# Side-chain replacements in an antibody Fv modelled against HPr

The surface that the binder covers on the phosphocarrier protein HPr from Halanaerobium spans two helical segments, the loops leading into them and the neighbouring strands. It mixes nonpolar side chains with small hydroxyl-bearing and charged ones. The binder is an antibody Fv.

Target sequence: MRVLEIKLENKSGLHARPASQFVSECQSFEAKIEVEKEGQTVNGKSIMSLMTLGASYGDSIKVKAEGKDEEIAVKKLKNLIKTFK

Starting Fv: VH: DVQLQESGPSLVKPSQTLSLTCSVTGDSITDDDWSWIRKFPGNRLEYMGFVTYYGKAYYNPSLKSRISITRDTSKNQYYLDLNSVTTEDTATYYCANNDFVYWGQGTLVTVSA VL: DIVLTQSPATLSVTPGNSVSLSCRASQSAEDLLHWYQQKSHESPRLLIKYASERLSGIPSRFSGSGSGTDFTLSINSVETEDFGMYFCQQLHRGTATFGGGTKLEIK

Structure prediction before any mutation:
Amino acid sequence: MRVLEIKLENKSGLHARPASQFVSECQSFEAKIEVEKEGQTVNGKSIMSLMTLGASYGDSIKVKAEGKDEEIAVKKLKNLIKTFK
Amino acid sequence: DVQLQESGPSLVKPSQTLSLTCSVTGDSITDDDWSWIRKFPGNRLEYMGFVTYYGKAYYNPSLKSRISITRDTSKNQYYLDLNSVTTEDTATYYCANNDFVYWGQGTLVTVSA
Amino acid sequence: DIVLTQSPATLSVTPGNSVSLSCRASQSAEDLLHWYQQKSHESPRLLIKYASERLSGIPSRFSGSGSGTDFTLSINSVETEDFGMYFCQQLHRGTATFGGGTKLEIK
Repeated sequence: MRVLEIKLENKSGLHARPASQFVSECQSFEAKIEVEKEGQTVNGKSIMSLMTLGASYGDSIKVKAEGKDEEIAVKKLKNLIKTFK
Repeated sequence: DVQLQESGPSLVKPSQTLSLTCSVTGDSITDDDWSWIRKFPGNRLEYMGFVTYYGKAYYNPSLKSRISITRDTSKNQYYLDLNSVTTEDTATYYCANNDFVYWGQGTLVTVSA
Repeated sequence: DIVLTQSPATLSVTPGNSVSLSCRASQSAEDLLHWYQQKSHESPRLLIKYASERLSGIPSRFSGSGSGTDFTLSINSVETEDFGMYFCQQLHRGTATFGGGTKLEIK
């Protein structure tokens, strides 16, 4: 299992376009992807679940990947999150 | 491939509980989130709610006091219970995964005295 | 919640012609909008996710565009198998609201 801890520094956090981009990227990995904020964990491959998290500008999140491609997943997701405007 | 199939009664009396089962094959229900959607006469679709891969359920607020979505991982099934039904709950009920790629065939449930 | 209004309610087209189906949101859905096809006696089929991302296996004659409040599903050179109902669904706010649908029928 690999864990990425990152602060959301984009205006929209994990809402709207950033959320759809994040979910689409997560769905490309075989690894199980979870996103945690303040003790609440959601499925990173489900847009409906991700929206219940309420992850906004300035929030810190943990992205957990477990599977054969877990290291690639964490690396690519970190890079994607950094591209959010 | 993942396949979903709804089962349950086709006729339910008003004030009773509508209970449906979704049987999932080709994937474990612990690997995805699972939803219920219904289609009323006149082609109106309504998202009812979902249950997460770890068993927590989220509901449409319009149904929140009447709806329960549960699962049994040993049977690879998840369930819809809708309490206190009226004729306005007559619809075709679908199960689907929560990214809406895989759908069951749908089952018509008529609520009639 | 966001209300989705689809227009027209019914669209008659001769096979081979192209059409556009409209979905308007009462407030911004950003790009969190899906398009479905439903033929008689079948379950809904997801065609386009996130306004413009065509699912694998969906013919290239289907395309989606738009963001915010105005969304369009385009079908270039309609084929006989394309007739049926088309629904949009927003996933931005509330409980994943659906539009009322557009019936695509043969002229």

Every structure and binding outcome described here is predicted by computation, and none is measured. Binder residues carry the prefix H: (heavy chain) or L: (light chain), target residues have no prefix, and numbering is sequential along each chain. Each step modifies the parent, the best design so far, and is compared with it.

## Step 1: H:T30→L and H:F50→L

Replacing H:T30 in CDR-H1 and H:F50 in CDR-H2 with leucine greatly reduces predicted binding. In the parent, H:T30 only grazes K32, while the ring of H:F50 rests on M48 and S49. The variant has no reliable placement on HPr and is dropped. Leucine may cover this helical patch less well than a flat ring, but the two replacements are not separated.

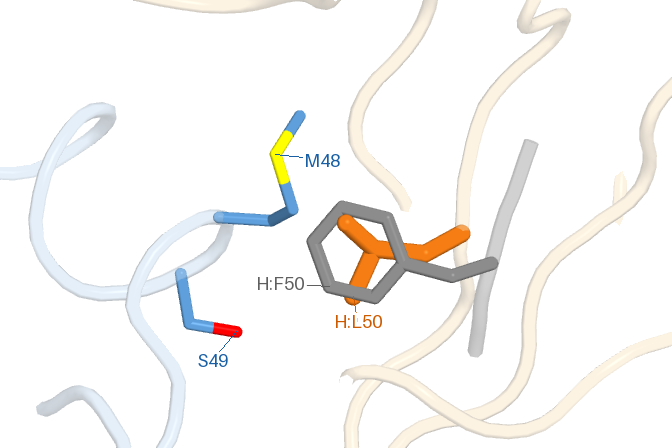
H:F50→L beside M48 and S49, with the old side chain in gray, the new one in orange and target residues in blue. These views use one predicted model apiece and draw its polar contacts as dashes; the text counts only contacts that most of the models share.

## Step 2: L:L91→Q

With L:L91→Q in CDR-L3, the modelled interaction gets much weaker, and the parent stays. The leucine lies against M48, whereas the glutamine variant yields no dependable complex. A polar amide is probably a poor partner for the nonpolar methionine side chain.

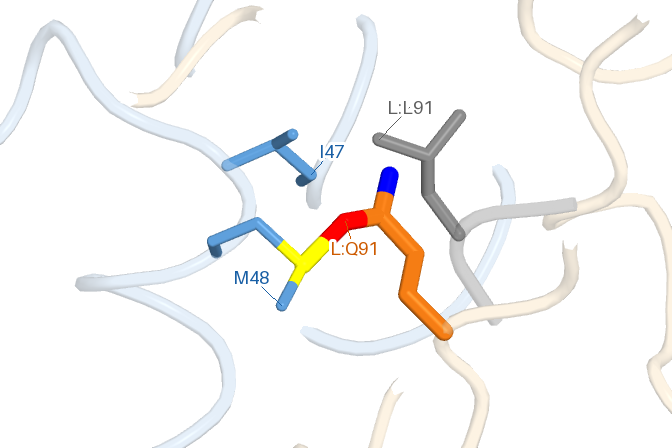
L:L91→Q near I47 and M48.

## Step 3: H:N98→G and L:L91→D

Predicted binding is sharply reduced by H:N98→G in CDR-H3 together with L:L91→D. Both original residues touch M48, and their replacements cannot be located with confidence. Glycine removes a side chain and aspartate brings charge to a nonpolar contact, so either could be responsible. Neither is kept.

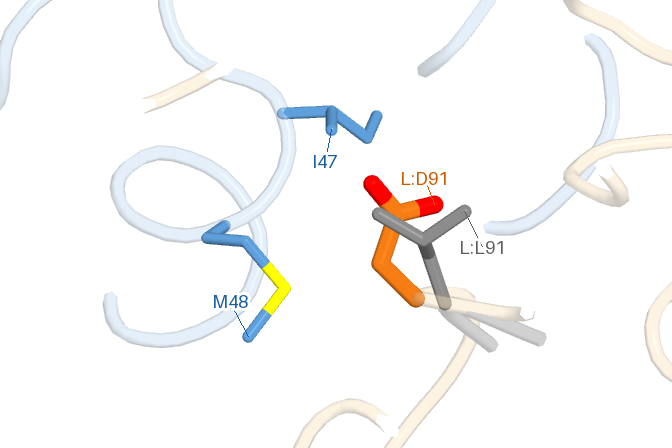
L:L91→D laid onto the parent's pose, with I47 and M48.

## Step 4: H:F50→T and L:E30→R

Combining H:F50→T with L:E30→R in CDR-L1 makes the modelled interaction far weaker, so the parent stands. There, H:F50 covers M48 and S49 and L:E30 meets A16; the variant's binding geometry is uncertain. Threonine offers less nonpolar surface, and arginine may be repelled by nearby R17.

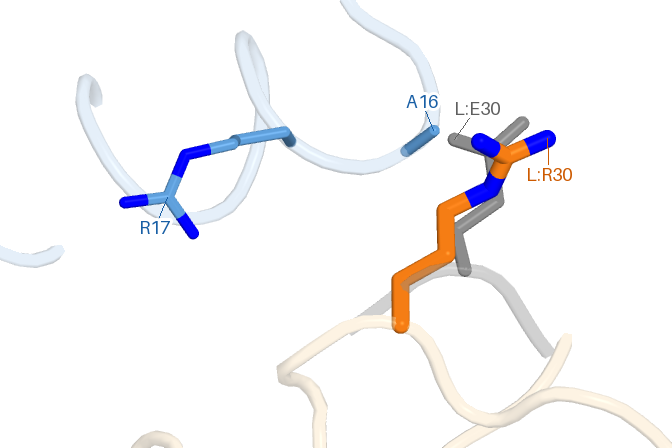
L:E30→R next to A16 and R17.

## Step 5: H:N98→L and L:H92→Y

H:N98→L and the CDR-L3 replacement L:H92→Y together reduce predicted binding severely and are set aside. The parent's asparagine contacts M48 and its histidine contacts A16. No trustworthy arrangement emerges for the variant, so contacts cannot show which change is responsible.

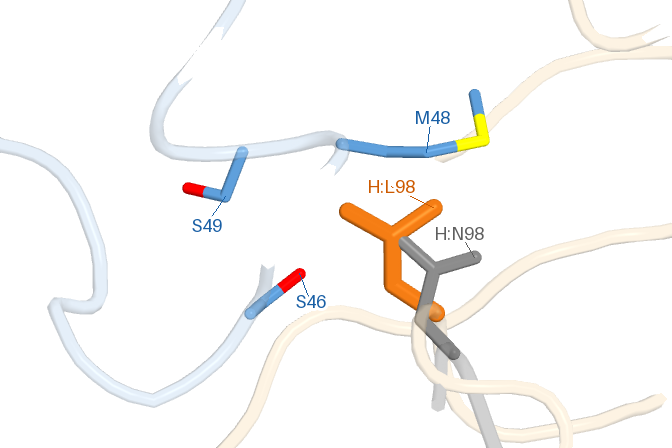
H:N98→L with S46, M48 and S49.

## Step 6: H:N98→L and L:A29→V

When H:N98→L is paired with L:A29→V in CDR-L1, the modelled interaction again gets much weaker. L:A29 has no consistent target contact, and the variant, which is discarded, has no well-defined bound position. Suspicion falls on the shared H:N98→L, although it is never tested alone. Leucine may suit M48 but cannot hydrogen-bond to the serines beside it.

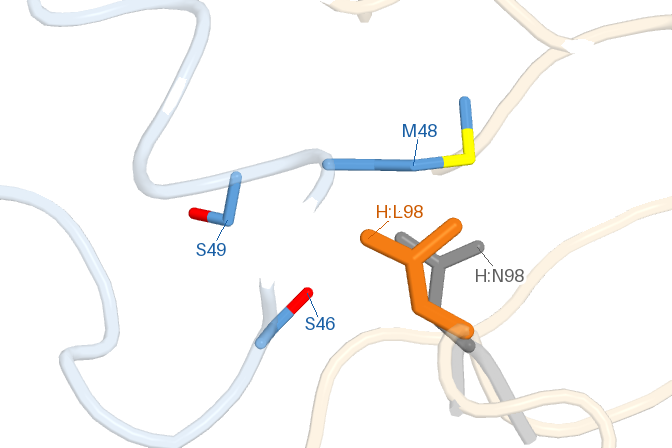
H:N98→L near M48 and the serines S46 and S49.

## Step 7: L:L32→Q

L:L32→Q in CDR-L1 causes a large reduction in predicted binding, and leucine is retained. It sits against A16, S20 and I47, linking the two helical segments. The glutamine variant cannot be placed reliably, plausibly because burying an amide in this largely nonpolar spot is costly.

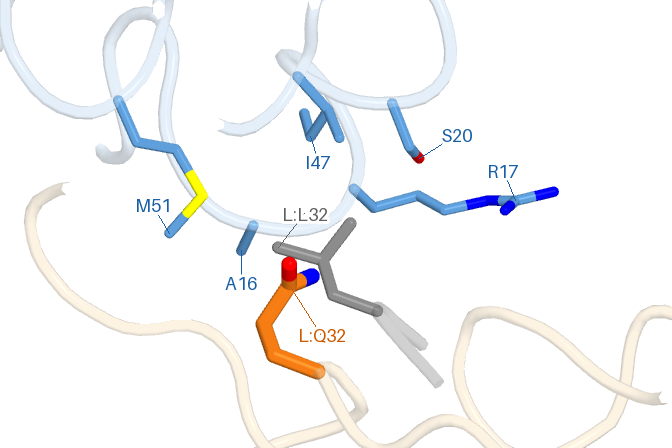
L:L32→Q among A16, R17, S20, I47 and M51.

## Step 8: L:D31→N and L:Y50→R

The modelled interaction gets weaker with L:D31→N in CDR-L1 and L:Y50→R in CDR-L2, and the pair is dropped. Asparagine still lies against R17 but loses the aspartate's salt bridge to it. Arginine keeps the tyrosine's contact with S20 and adds a hydrogen bond there, but gives up I47. Contacts of H:D33 with N43 and L:A96 with M48 also disappear, leaving several possible causes.

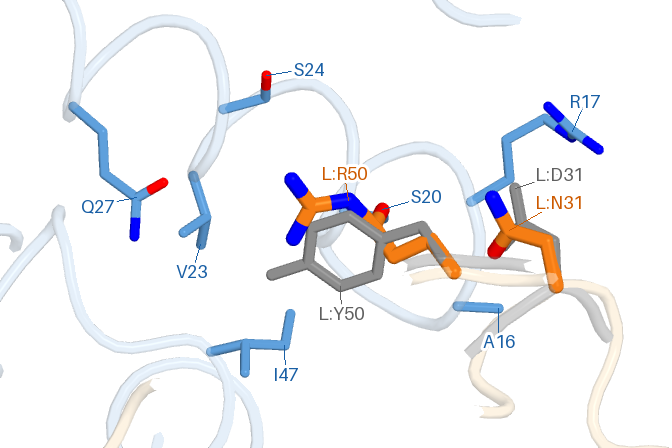
L:Y50→R and L:D31→N with target residues including R17, S20 and I47.

## Step 9: L:Y50→N and L:H92→M

L:Y50→N with L:H92→M leaves predicted binding essentially unchanged, so the parent remains. The short asparagine only brushes S20 and S24, where tyrosine rests on S20 and I47. Methionine takes over the histidine's contact with A16. The ring at L:50 thus appears dispensable, unless methionine compensates for its loss.

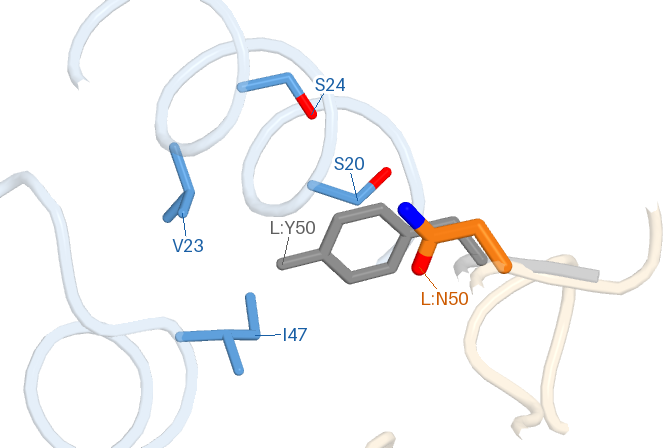
L:Y50→N near S20, V23, S24 and I47.

## Step 10: L:L32→F

After L:L32→F, the modelled interaction is far weaker, and the replacement is rejected. Leucine fits against A16, S20 and I47, while phenylalanine gives no credible complex. Taken with the glutamine result, this suggests that the site selects for size and shape as well as nonpolar character.

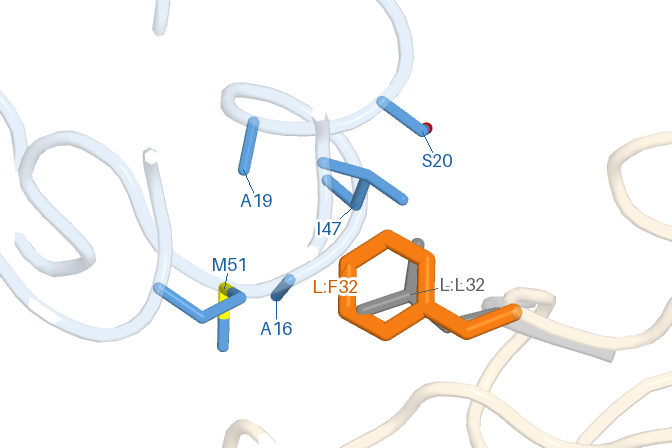
L:L32→F among A16, A19, S20, I47 and M51.

## Step 11: H:F50→I and H:Y53→E

The CDR-H2 replacements H:F50→I and H:Y53→E greatly reduce predicted binding and are not kept. In the parent, H:Y53 lies across K32, E34 and N43 and hydrogen-bonds to E34. The variant's contacts are unresolved. Glutamate could repel E34, and isoleucine may not reproduce the ring's fit on M48 and S49.

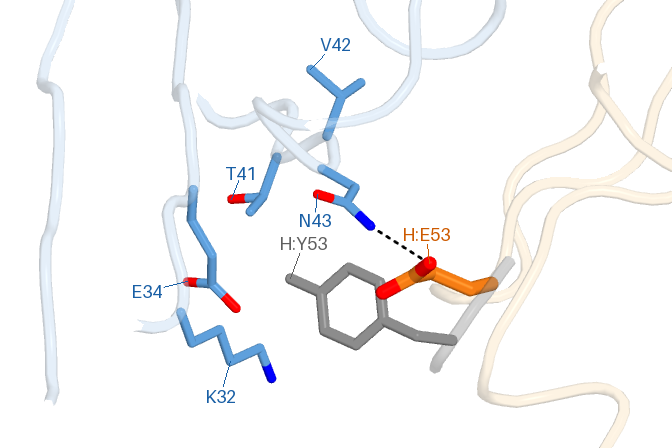
H:Y53→E beside K32, E34 and N43.

## Step 12: H:F50→Y and H:Y53→F

Predicted binding is reduced by H:F50→Y with H:Y53→F, and the parent is retained. H:Y50 hydrogen-bonds to T52 but no longer rests on M48 and S49. H:F53 keeps the strand contacts and adds V42, yet lacks the hydroxyl that bonds to E34. Preserving both rings is therefore not sufficient, although the cost cannot be assigned to either position.

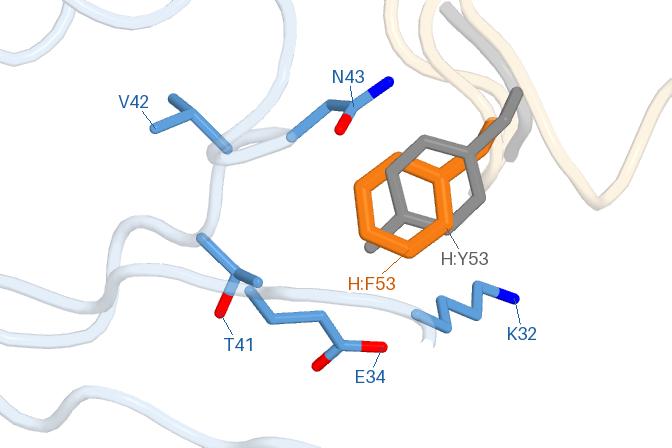
H:Y53→F with K32, E34, V42 and N43.

## Step 13: L:E30→D

L:E30→D improves predicted binding, and the variant becomes the parent. Aspartate keeps both the negative charge and the contact with A16. Elsewhere, H:Y53 gains contact with V42 and H:D33 loses contact with N43. The shorter side chain may let the Fv settle differently, but the contacts do not clearly explain the gain.

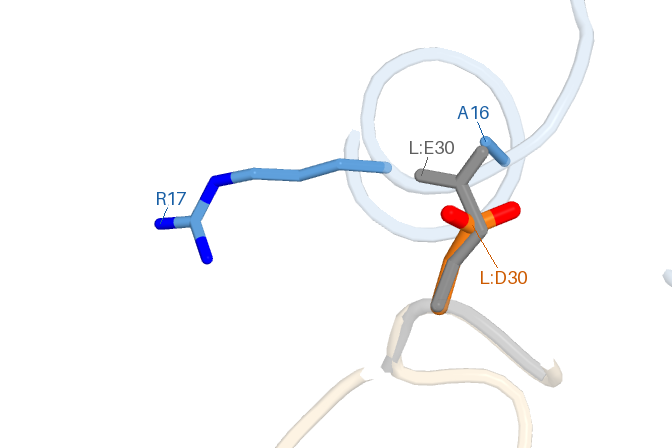
L:E30→D next to A16 and R17.

## Step 14: L:D31→N and L:H92→Y

With L:D31→N and L:H92→Y, the modelled interaction gets stronger, and both are carried forward. In the current parent, L:D31 touches R17 without a salt bridge and hydrogen-bonds to S20, and asparagine does the same. L:H92 only skims M48 and M51, whereas tyrosine lies against A16.

That added contact may help, though neither replacement is isolated. Each also appears in a weaker variant (steps 5 and 8), which shows why a pair's outcome should not be attached to each of its members.

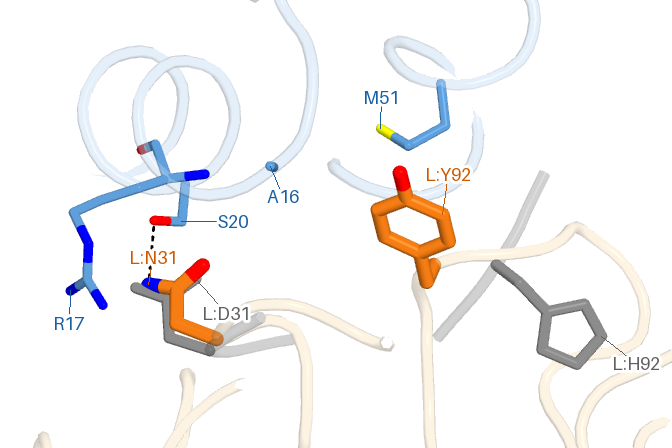
L:D31→N and L:H92→Y with A16, R17, S20 and M51.

## Step 15: H:D33→E

Predicted binding is about unchanged by H:D33→E in CDR-H1, which is not adopted. Both carboxylates hydrogen-bond to S46 and S49, and the longer glutamate also reaches N43. H:Y53 gains contact with K32 while H:D31 loses its salt bridge to that lysine, so gains and losses may cancel.

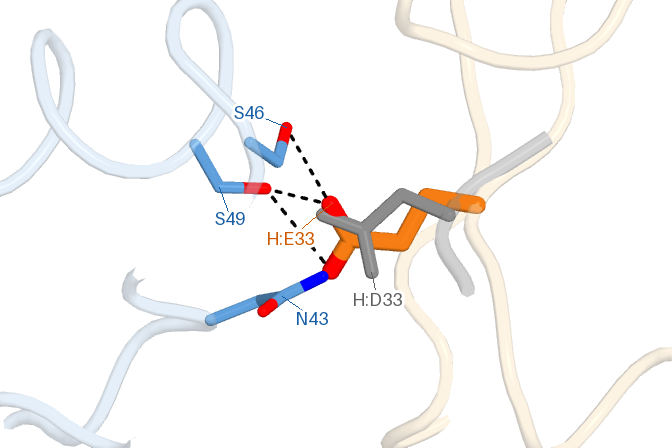
H:D33→E near N43, S46 and S49.

## Step 16: H:D99→N and L:G94→A

H:D99→N in CDR-H3 and L:G94→A in CDR-L3 leave the modelled interaction about as strong as before, and the parent stays. H:D99 makes glancing contact with Q27, while asparagine hydrogen-bonds to the K45 backbone. L:94 just brushes M48 as either glycine or alanine, and L:Y92 gains contact with target residue H15. The added contacts bring no evident benefit.

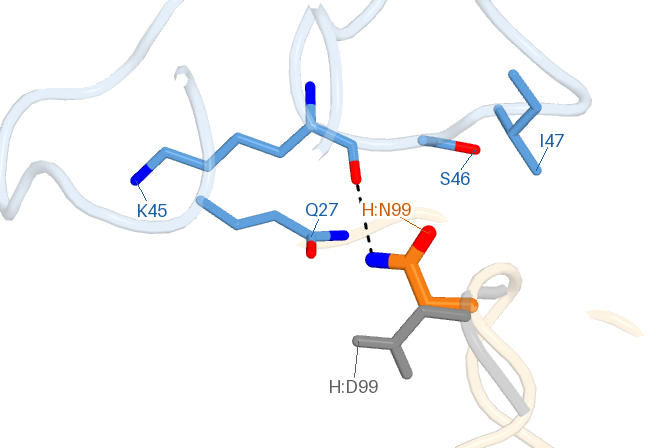
H:D99→N with Q27, K45, S46 and I47.

## Step 17: H:Y54→R and L:G94→A

Pairing H:Y54→R in CDR-H2 with L:G94→A improves predicted binding, and both are kept. Arginine maintains the tyrosine's contact with T41 and trades a hydrogen bond to that residue's backbone for a salt bridge with E34. Alanine, like glycine, only grazes M48. The new charge pair is a plausible source of the gain, but arginine is not tested alone.

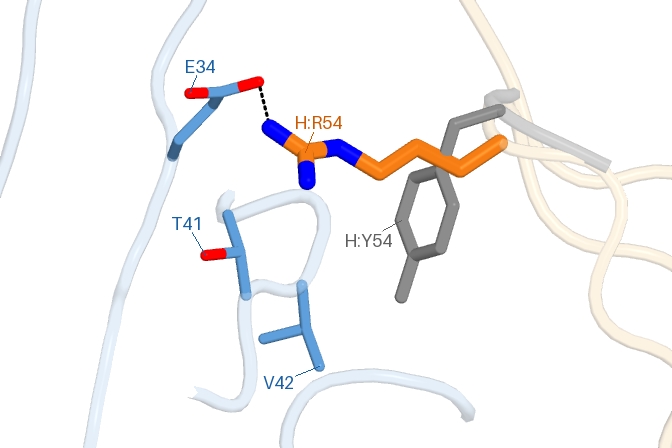
H:Y54→R beside E34, T41 and V42.

## The resulting design

The best design is the step 17 variant, carrying H:Y54→R, L:E30→D, L:D31→N, L:H92→Y and L:G94→A. Its predicted binding is greatly improved over the start, and its interface is modelled with moderate confidence.

Final Fv: VH: DVQLQESGPSLVKPSQTLSLTCSVTGDSITDDDWSWIRKFPGNRLEYMGFVTYRGKAYYNPSLKSRISITRDTSKNQYYLDLNSVTTEDTATYYCANNDFVYWGQGTLVTVSA VL: DIVLTQSPATLSVTPGNSVSLSCRASQSADNLLHWYQQKSHESPRLLIKYASERLSGIPSRFSGSGSGTDFTLSINSVETEDFGMYFCQQLYRATATFGGGTKLEIK

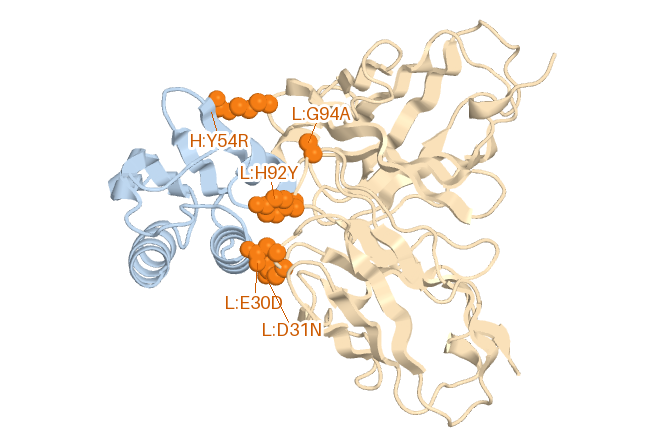
The whole final complex, with HPr in pale blue, the Fv in pale orange and side chains that differ from the start as orange spheres.

## What HPr asks of a binder

The predictions favor a closely fitted nonpolar centre. H:F50, L:L91 and the framework residue H:Y47 surround M48, while L:L32 meets A16, I47 and M51. Single replacements support leucine at both light-chain positions. Every variant lacking H:F50 has reduced predicted binding, although each carries a second change. Beside this centre, the models favor polar side chains for the target's serines: a carboxylate at H:33 for S46 and S49, and asparagine at H:98 for S46.

On the strands, the favored design complements the target's charges, pairing H:D31 with K32 and H:R54 with E34, which also takes a hydrogen bond from H:Y53. Around A16, R17 and S20, the predictions prefer the short aspartate at L:30, along with asparagine at L:31 combined with tyrosine at L:92. L:50 appears to accept a smaller side chain.

The predictions argue against polar replacements at L:91 and L:32, and against a bulky ring at L:32. Less directly, because the evidence comes from pairs, they also disfavor glycine or leucine at H:98 and like charges facing R17 or E34.